# Antibody changes at a bacterial nucleotidyl transferase domain

A phenylalanine on an arginine-rich helix is the most distinctive residue of this site. The target is a bacterial protein containing a polymerase nucleotidyl transferase domain, and the binder is an antibody Fv. All structures and binding effects here are computed, not measured.

Target sequence: MERGTLGSRGERYNQHGDAMSNPAEVLAVLAGHLPELHTHAVSGLWVFGSAARGELRPDSDVDVLVEFDRPVSLFEFSRLRRRLEHLLGRRVDLVTRDALKPQMRERILNEAVRAA

Starting antibody: VH: EVQLVESGGGLVQPGGSLRLSCAASGFTSDDYEENWVRQAPGKGLEWVSYITESINMTYYADSVKGRFTISRDNAKNSLYLQMNSLRAEDTAVYYCARFEVYYSGYLTYEYLSYWGQGTLVTVSS VL: DIVMTQSPLSLPVTPGEPASISCRSSQSLLVPFGDSLLDWYLQKPGQSPQLLIYLVSNRYSGVPDRFSGSGSGTDFTLKISRVEAEDVGVYYCMQNLKTITFGQGTRLEIK

Backbone model:
């Protein structure tokens, strides 16, 4: 296995303004990293909100819904969020199904697009 | 040069409160997330609390949950630990420490590469 | 929580001789693709802890090559090939797979 390198937070957010604003590109990047996502216990990953509607602003978060195949700790959750931000070059608002209010859950699931 | 400096320690009675501060200087906008780690006199290290670069996400050891609050003021480049309902077992040197984040093709990992000098909190009648 | 158990807890060493410190975790620290999430820290007398080794075997910047780490899963070893006076202090292993926990510490002393 090749040794990793130290990264900065700036590299994680794509500091050159080339942040992904194309929903299809966001989905393609996430789908292309399935083995990596599985190492974080991810069993499902969806994009919703402005990214799913094609309304993503250059400085807005990408809204991501995650399901896990086992309980994860807050450290594990934070580690996944950082990894997603690294892969997408954008801030990620990461939520679980349980974090959604019941009345919002149906709307979000109807607009959400499965990435992995 | 990069530096973390804790302050605000002292003697306090059980049930009292104390607020610790950690001032950071010399750091660039690198991937740092901040921790409090404590060490009771003559004892080992115990992680206390962690705050991500996003102030919406804070984490606590079970021993302090509900009594301690970690926070950050980015304008002042400062980290805080508000300690309420203090107990004798909270007596310790308190260190602030920063994660560096390590990226490989498959792994995102963090380790505590920067530590302050510590501030002593003594909880005694 | 994952319990980290170090041995020995006290390690007197003659200068120039090797030293070996064991760390065992109550659960596997192994993650996919072969890494184990285990670090080593040194606290010299009167000082704050400092990072020595991350991810089992990687020396942090400025750490002499007489320090090496090995192991996988639940069993880990820190070795010092030739102990020097400046190596005195307490050595801690640490895991952060799910939370952060430290071993009890191994006090290395010159005899």
């Amino acid at each position: 296995m090749e040794r990793g390198t130290l990264g900065s937070r700036g590299e994680r957010y794509n500091q050159h303004g080339d942040a992904m604003s194309n929903p299809a590109e966001v989905l393609a990047v996430l789908a292309g990293h399935l083995p990596e996502l599985h190492t974080h216990a991810v069993s499902g990953l969806w994009v919703f909100g402005s990214a799913a509607r094609g309304e993503l602003r250059p400085d807005s978060d990408v809204d991501v819904l995650v399901e896990f195949d086992r309980p994860v700790s807050l450290f594990e959750f934070s580690r996944l969020r950082r990894r997603l931000e690294h892969l997408l070059g954008r801030r990620v608002d990461l939520v679980t199904r349980d974090a959604l209010k019941p009345q919002m859950r149906e709307r979000i699931l109807n607009e959400a697009v499965r990435a992995a | 040069e990069v530096q973390l400096v804790e302050s605000g320690g002292g003697l306090v009675q059980p049930g009292g409160s104390l607020r610790l501060s950690c001032a950071a200087s010399g750091f660039t906008s690198d991937d740092y997330e901040e921790n409090w780690v404590r060490q009771a006199p003559g004892k080992g290290l115990e992680w206390v609390s962690y705050i991500t670069e996003s102030i919406n996400m804070t984490y606590y050891a079970d021993s302090v949950k509900g009594r301690f609050t970690i926070s950050r003021d980015n304008a002042k480049n400062s980290l805080y630990l508000q300690m309420n309902s203090l107990r004798a077992e909270d007596t310790a040197v308190y260190y602030c420490a920063r994660f560096e984040v390590y990226y490989s093709g498959y792994l995102t990992y963090e380790y505590l590469s920067y530590w302050g000098q510590g501030t002593l909190v003594t909880v005694s009648s | 929580d994952i319990v980290m158990t170090q041995s020995p807890l006290s390690l007197p060493v003659t200068p120039g001789e090797p030293a070996s410190i064991s760390c065992r975790s109550s659960q596997s620290l192994l993650v996919p693709f072969g890494d184990s999430l285990l670090d080593w820290y040194l606290q010299k007398p009167g000082q704050s802890p400092q990072l020595l080794i991350y991810l089992v075997s990687n020396r942090y910047s400025g750490v002499p090559d007489r320090f090496s780490g090995s192991g996988s899963g639940t069993d880990f070893t820190l070795k010092i090939s030739r102990v020097e006076a400046e190596d005195v202090g307490v050595y801690y292993c640490m895991q952060n797979l799910k939370t952060i926990t430290f071993g009890q510490g191994t006090r290395l002393e010159i005899k």

Numbering is sequential along each chain and follows no antibody convention. Initially, heavy-chain Trp47, Tyr50, Tyr59 and Phe99 and light-chain Ile100 surround target Phe75, while heavy-chain glutamates pair with target Arg79, Arg81 and Arg82. Each round modifies the parent sequence, the best design so far.

## Round 1

Isoleucine goes in place of heavy-chain Phe99, which packs against target Phe75, and lysine in place of light-chain Thr99, which grazes it. With these changes, predicted affinity falls.

No reliable pose emerges. A lost aromatic contact or an added positive charge near the basic helix could be responsible.

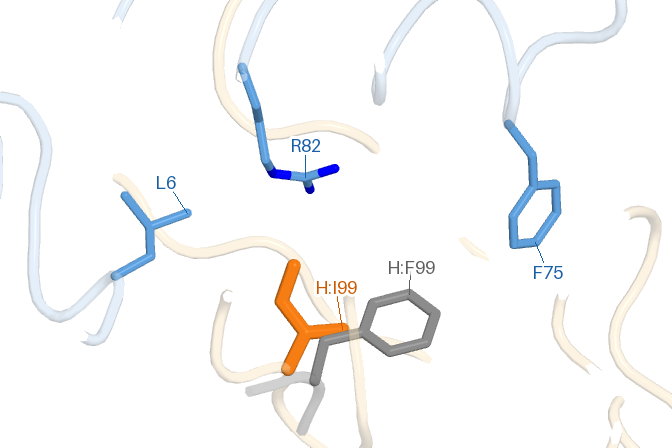
Isoleucine in place of heavy-chain Phe99, with target Leu6, Phe75 and Arg82; in close-ups the old side chain is gray, the new one orange and the target blue. Each close-up shows one of several predicted models, with close polar atoms joined by dashes; the text counts only contacts that most of the models share.

## Round 2

Arginine goes in place of heavy-chain Ile55, which has no steady contact, and aspartate in place of heavy-chain Gly105, whose backbone hydrogen-bonds to target Arg83. If tested, this variant should come out about level with the parent sequence.

Arg55 forms a salt bridge with target Asp93, and Asp105 keeps the backbone bond. However, the pose shifts and heavy-chain Tyr102 and Tyr103 lose contacts near the target's N-terminus, possibly cancelling any gain.

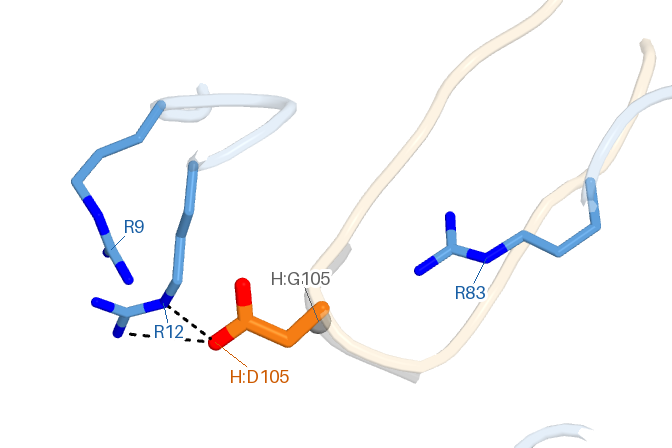
Aspartate in place of heavy-chain Gly105, with target Arg9, Arg12 and Arg83.

## Round 3

Leucine goes in place of heavy-chain Phe99, next to target Phe75, and threonine in place of heavy-chain Gly105, next to target Arg83. For this pair, predicted binding stays put.

The pose shifts and Leu99 makes no steady contact, so the original ring seems dispensable here. Thr105 retains the Arg83 bond, as a backbone interaction allows.

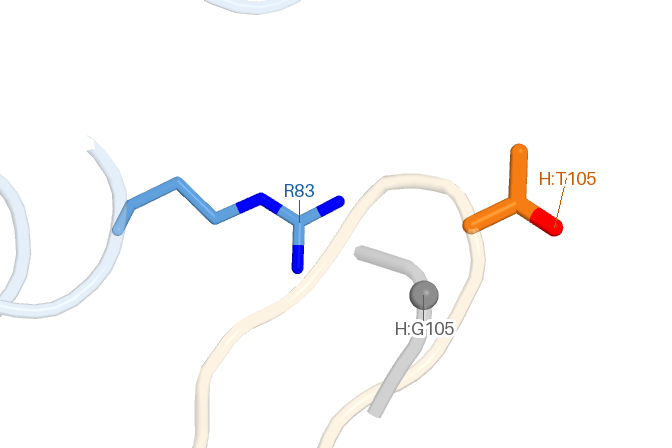
Threonine in place of heavy-chain Gly105, with target Arg83.

## Round 4

Glycine goes in place of heavy-chain Tyr32, which brushes target Arg9, and aspartate in place of heavy-chain Gly105, the backbone partner of target Arg83. The binder is predicted to hold the target more firmly, and both changes are carried forward.

Gly32 has no steady contact, while Asp105 keeps the Arg83 bond but approaches the like charge of target Glu2. These contacts do not explain the gain. Extra negative charge may suit the basic helix, although Asp105 brought no net benefit alongside Arg55 in round 2.

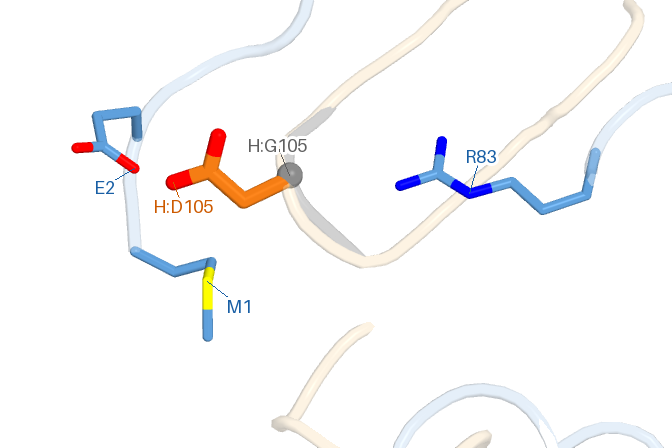
Aspartate in place of heavy-chain Gly105, with target Met1, Glu2 and Arg83.

## Round 5

Valine goes in place of heavy-chain Phe99, against target Phe75, and isoleucine in place of light-chain Phe33, against target Thr39. When these changes are modeled, the complex is destabilized.

Both contacts disappear, and Ile33 only skims target Met1. Since leucine was tolerated at heavy-chain 99, the cost may come from losing Phe33, or from the branching near the backbone that valine shares with round 1's isoleucine.

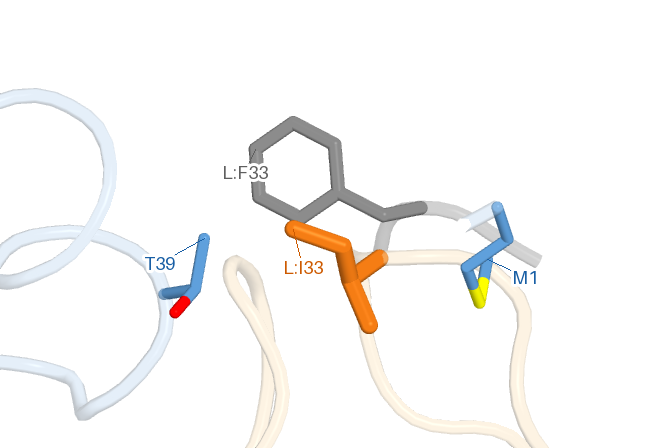
Isoleucine in place of light-chain Phe33, with target Met1 and Thr39.

## Round 6

Glutamate goes in place of heavy-chain Tyr50, which packs against target Phe75 and hydrogen-bonds to target Ser78. Phenylalanine goes in place of light-chain Leu97, whose backbone bonds to target Arg79. The variant is predicted to bind far more loosely than the parent sequence.

Its pose is too uncertain to interpret. Exchanging a ring for a charge beside Phe75 is plausibly costly, but Phe97 may contribute.

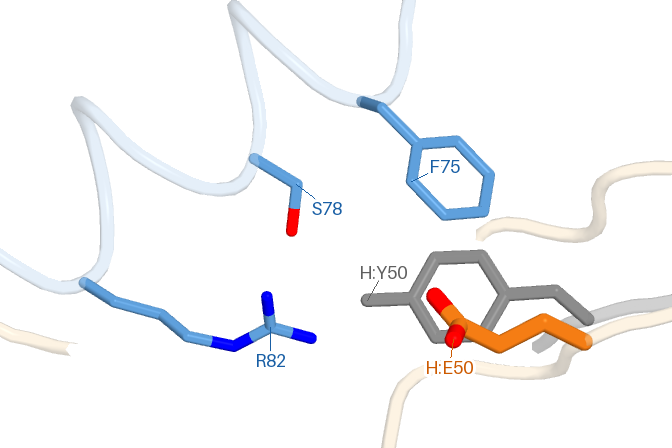
Glutamate in place of heavy-chain Tyr50, with target Phe75, Ser78 and Arg82.

## Round 7

Tyrosine goes in place of heavy-chain Thr28, which has no steady contact, and serine in place of heavy-chain Tyr103, which rests on target Gly7 and His86. With these changes, computed affinity drops.

Tyr28 finds no partner, Ser103 keeps only His86, and heavy-chain Leu107 loses a backbone bond to target Arg83. The large ring may help seat this CDR-H3 loop.

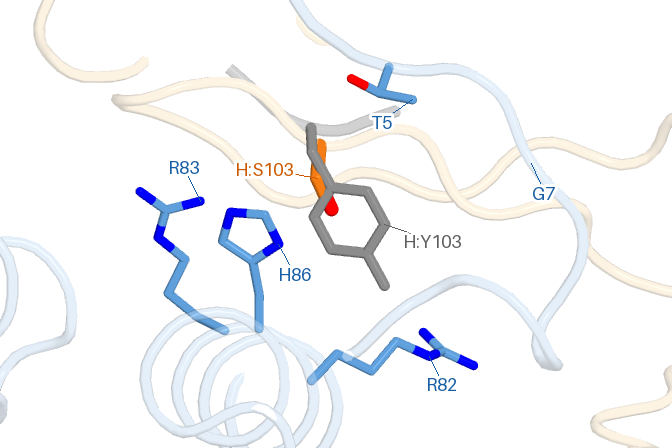
Serine in place of heavy-chain Tyr103, with target Gly7, Arg83 and His86.

## Round 8

Leucine goes in place of heavy-chain Asp30, which lacks a steady contact, and glutamate in place of light-chain Ile100, which touches target Phe75. In a test, this variant should fall far behind the parent sequence.

Leu30 gains no contact, and Glu100 still lies against Phe75. The pose shifts, and light-chain Lys98 loses its backbone bond to target Ser73. Burying a carboxylate against a nonpolar ring is the likelier cause.

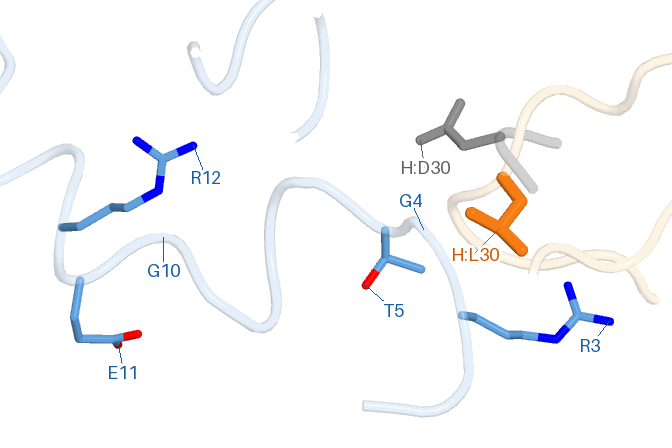
Leucine in place of heavy-chain Asp30, with target Arg3, Glu11 and Arg12.

## Round 9

Glycine returns in place of heavy-chain Asp105, near target Glu2 and Arg83. Aspartate goes in place of heavy-chain Tyr111, which has no steady contact in the parent sequence. Here, predicted binding goes down sharply.

No dependable pose remains. Because the starting antibody docks with Gly105, suspicion falls more on losing Tyr111, which may support the loop's shape.

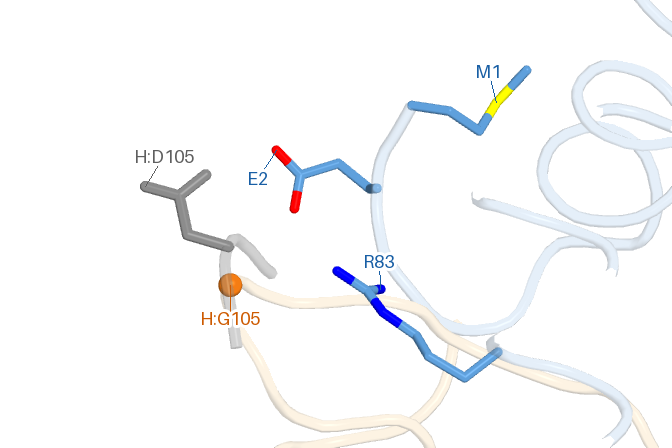
Glycine in place of heavy-chain Asp105, with target Met1, Glu2 and Arg83.

## Round 10

Arginine goes in place of heavy-chain Ser54, which hydrogen-bonds to target Arg81. Valine goes in place of heavy-chain Thr108, which packs against target Arg82 and Arg83 and hydrogen-bonds to target Arg79 and Arg83. The modeled binder holds the target less firmly.

In a shifted pose, Arg54 forms salt bridges with target Asp61, Glu85 and Asp93 but approaches target Arg81 and Arg91. Val108, lacking a hydroxyl, keeps only the packing. Repulsion and lost hydrogen bonds may outweigh the new bridges.

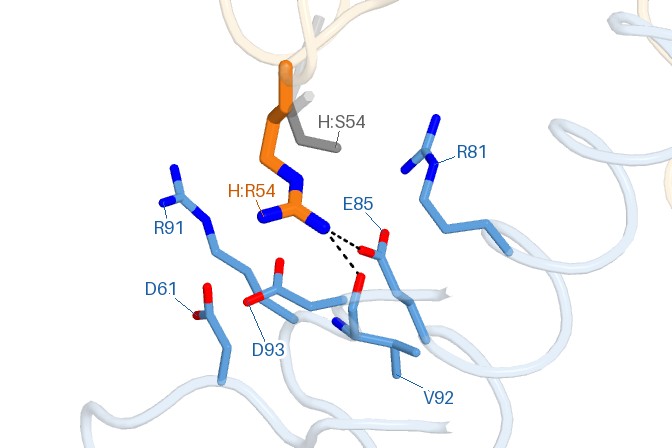
Arginine in place of heavy-chain Ser54, with target Asp61, Arg81, Glu85, Arg91 and Asp93.

## Round 11

Valine goes in place of heavy-chain Tyr50, the partner of target Phe75 and Ser78, and tyrosine in place of light-chain Leu37, which grazes target Arg79. Modeling these changes gives a less stable complex.

The pose shifts, Tyr37 packs against Arg79, and Val50 still touches Phe75. Heavy-chain Glu33 takes over the Ser78 hydrogen bond, apparently without making up for the missing tyrosine.

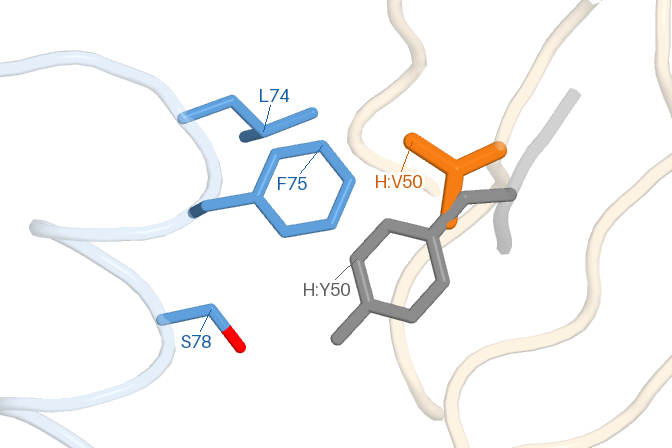
Valine in place of heavy-chain Tyr50, with target Leu74, Phe75 and Ser78.

## Round 12

Aspartate goes in place of light-chain Pro32, which packs against target Thr39, and threonine in place of light-chain Asn96, whose backbone bonds to target Arg79. The prediction is a looser binder than the parent sequence.

Thr96 adds a side-chain hydrogen bond to Arg79, but neighboring Leu97 loses its backbone bond there, and Asp32 scarcely reaches Thr39. Those losses may outweigh new heavy-chain salt bridges to target Arg91.

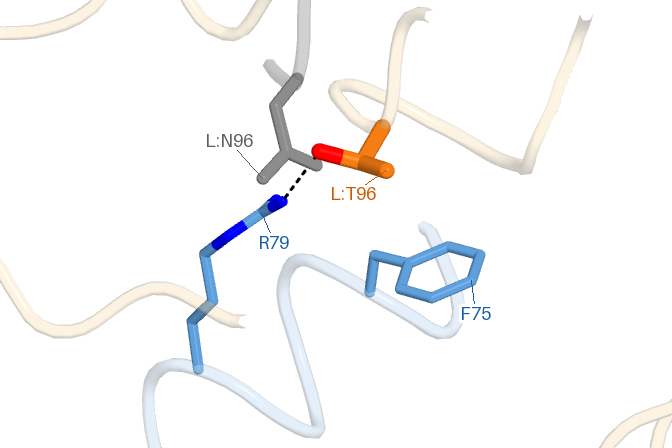
Threonine in place of light-chain Asn96, with target Phe75 and Arg79.

## Round 13

Phenylalanine goes in place of heavy-chain Tyr50, removing the hydroxyl that bonds to target Ser78, and isoleucine in place of light-chain Leu37, at the edge of target Arg79. With this pair, expected affinity declines.

Phe50 packs against target Leu74 and Phe75, Ile37 has no steady contact, and heavy-chain Glu33 again picks up Ser78. The results at position 50 suggest that the hydroxyl matters, though each replacement came with a second change.

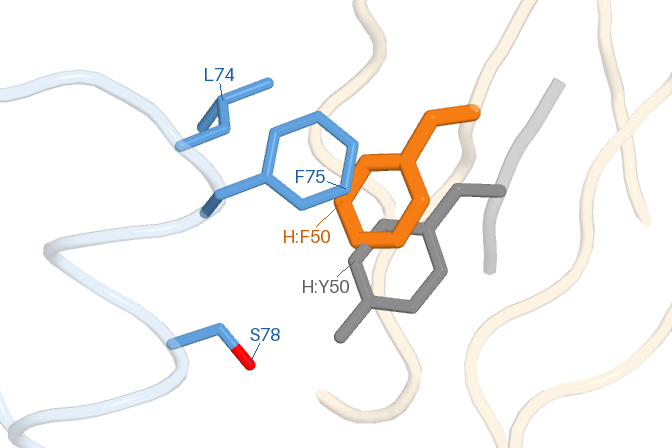
Phenylalanine in place of heavy-chain Tyr50, with target Leu74, Phe75 and Ser78.

## Round 14

Tryptophan goes in place of heavy-chain Tyr111, and proline in place of light-chain Tyr54, a framework residue. Neither tyrosine contacts the target steadily. If tested, the variant should trail the parent sequence.

Both new residues touch target Leu6, but the pose shifts and packing against target Glu76 and Arg83 is lost. The tyrosines may support the antibody's own structure, which proline could distort.

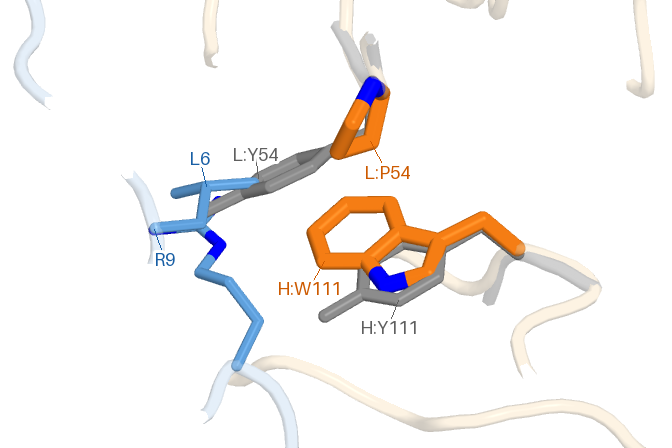
Tryptophan in place of heavy-chain Tyr111 and proline in place of light-chain Tyr54, with target Leu6 and Arg9 and the old binder laid onto the new pose.

## Round 15

Serine goes in place of heavy-chain Val101, which packs against target Arg82, and phenylalanine in place of light-chain Asn96, the backbone partner of target Arg79. Predicted binding goes up substantially, and both changes are carried forward.

Phe96 keeps the backbone bond and adds packing against target Phe75, which threonine did not. Ser101 only brushes target Thr5 and Arg82. Fuller enclosure of Phe75 is the likeliest explanation, although neither change is tested alone.

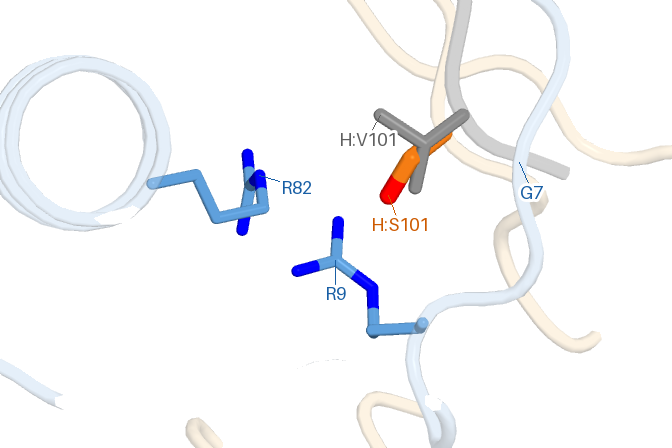
Serine in place of heavy-chain Val101, with target Gly7, Arg9 and Arg82.

## Round 16

Arginine goes in place of heavy-chain Ile55, still without a steady contact, and histidine in place of heavy-chain Tyr106, which skims target Glu36 and Arg83. The binder is predicted to grip the target more firmly, and both changes are kept.

His106 remains peripheral. Arg55 pairs with target Asp93 and packs against target Val95, while heavy-chain Glu53 leaves the like charge of target Glu85 to pair with target Arg91. Better charge matching plausibly helps, but Arg55 also reached Asp93 in round 2 without net gain, so context appears to matter.

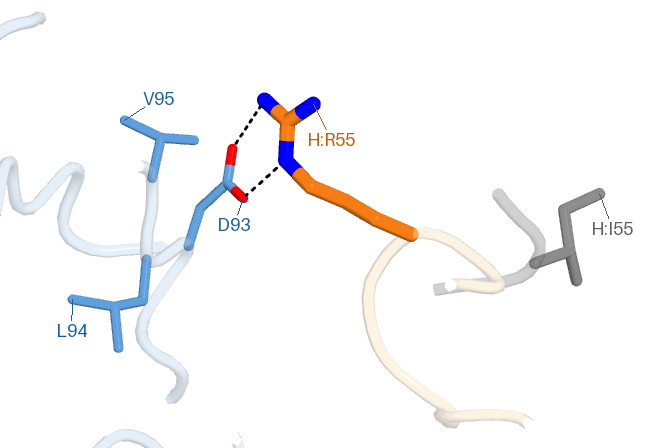
Arginine in place of heavy-chain Ile55, with target Asp93, Leu94 and Val95 and the old binder laid onto the new pose.

## What the predictions favor

The round 16 design is the best overall, with a confidently modeled interface and far stronger predicted binding than the start. It carries heavy-chain Gly32, Arg55, Ser101, Asp105 and His106 and light-chain Phe96.

Final antibody: VH: EVQLVESGGGLVQPGGSLRLSCAASGFTSDDGEENWVRQAPGKGLEWVSYITESRNMTYYADSVKGRFTISRDNAKNSLYLQMNSLRAEDTAVYYCARFESYYSDHLTYEYLSYWGQGTLVTVSS VL: DIVMTQSPLSLPVTPGEPASISCRSSQSLLVPFGDSLLDWYLQKPGQSPQLLIYLVSNRYSGVPDRFSGSGSGTDFTLKISRVEAEDVGVYYCMQFLKTITFGQGTRLEIK

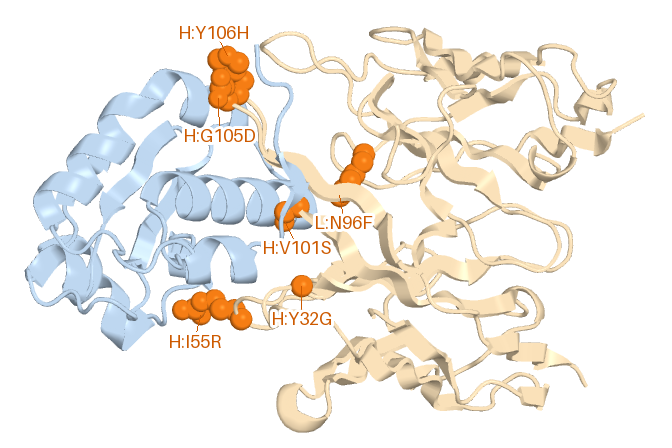
The final complex, with the target pale blue, the binder pale orange and side chains that differ from the start as orange spheres.

The predictions favor an aromatic and nonpolar enclosure for target Phe75, built from heavy-chain Trp47, Tyr50, Tyr59 and Phe99 and light-chain Phe96 and Ile100. Tyrosine suits heavy-chain 50, where it also bonds to target Ser78, while position 99 can tolerate leucine.

Around that core, they favor acids and hydrogen-bond partners for the target's arginines: heavy-chain Glu33 and Glu110 for Arg79, Arg81 and Arg82, heavy-chain Asp31 for Arg9, and heavy-chain Glu53 for Arg91. Heavy-chain Thr108 and the CDR-H3 backbone hold target Arg83, and the CDR-L3 backbone holds target Arg79. A positive charge can fit at heavy-chain 55, facing target Asp93.

With the caution that every change is tested in a pair, the predictions disfavor charges beside target Phe75, arginine at heavy-chain 54, and replacing heavy-chain Tyr50, Tyr103, Thr108 or Tyr111. New salt bridges or peripheral contacts seem a poor trade when existing contacts with the helix are lost.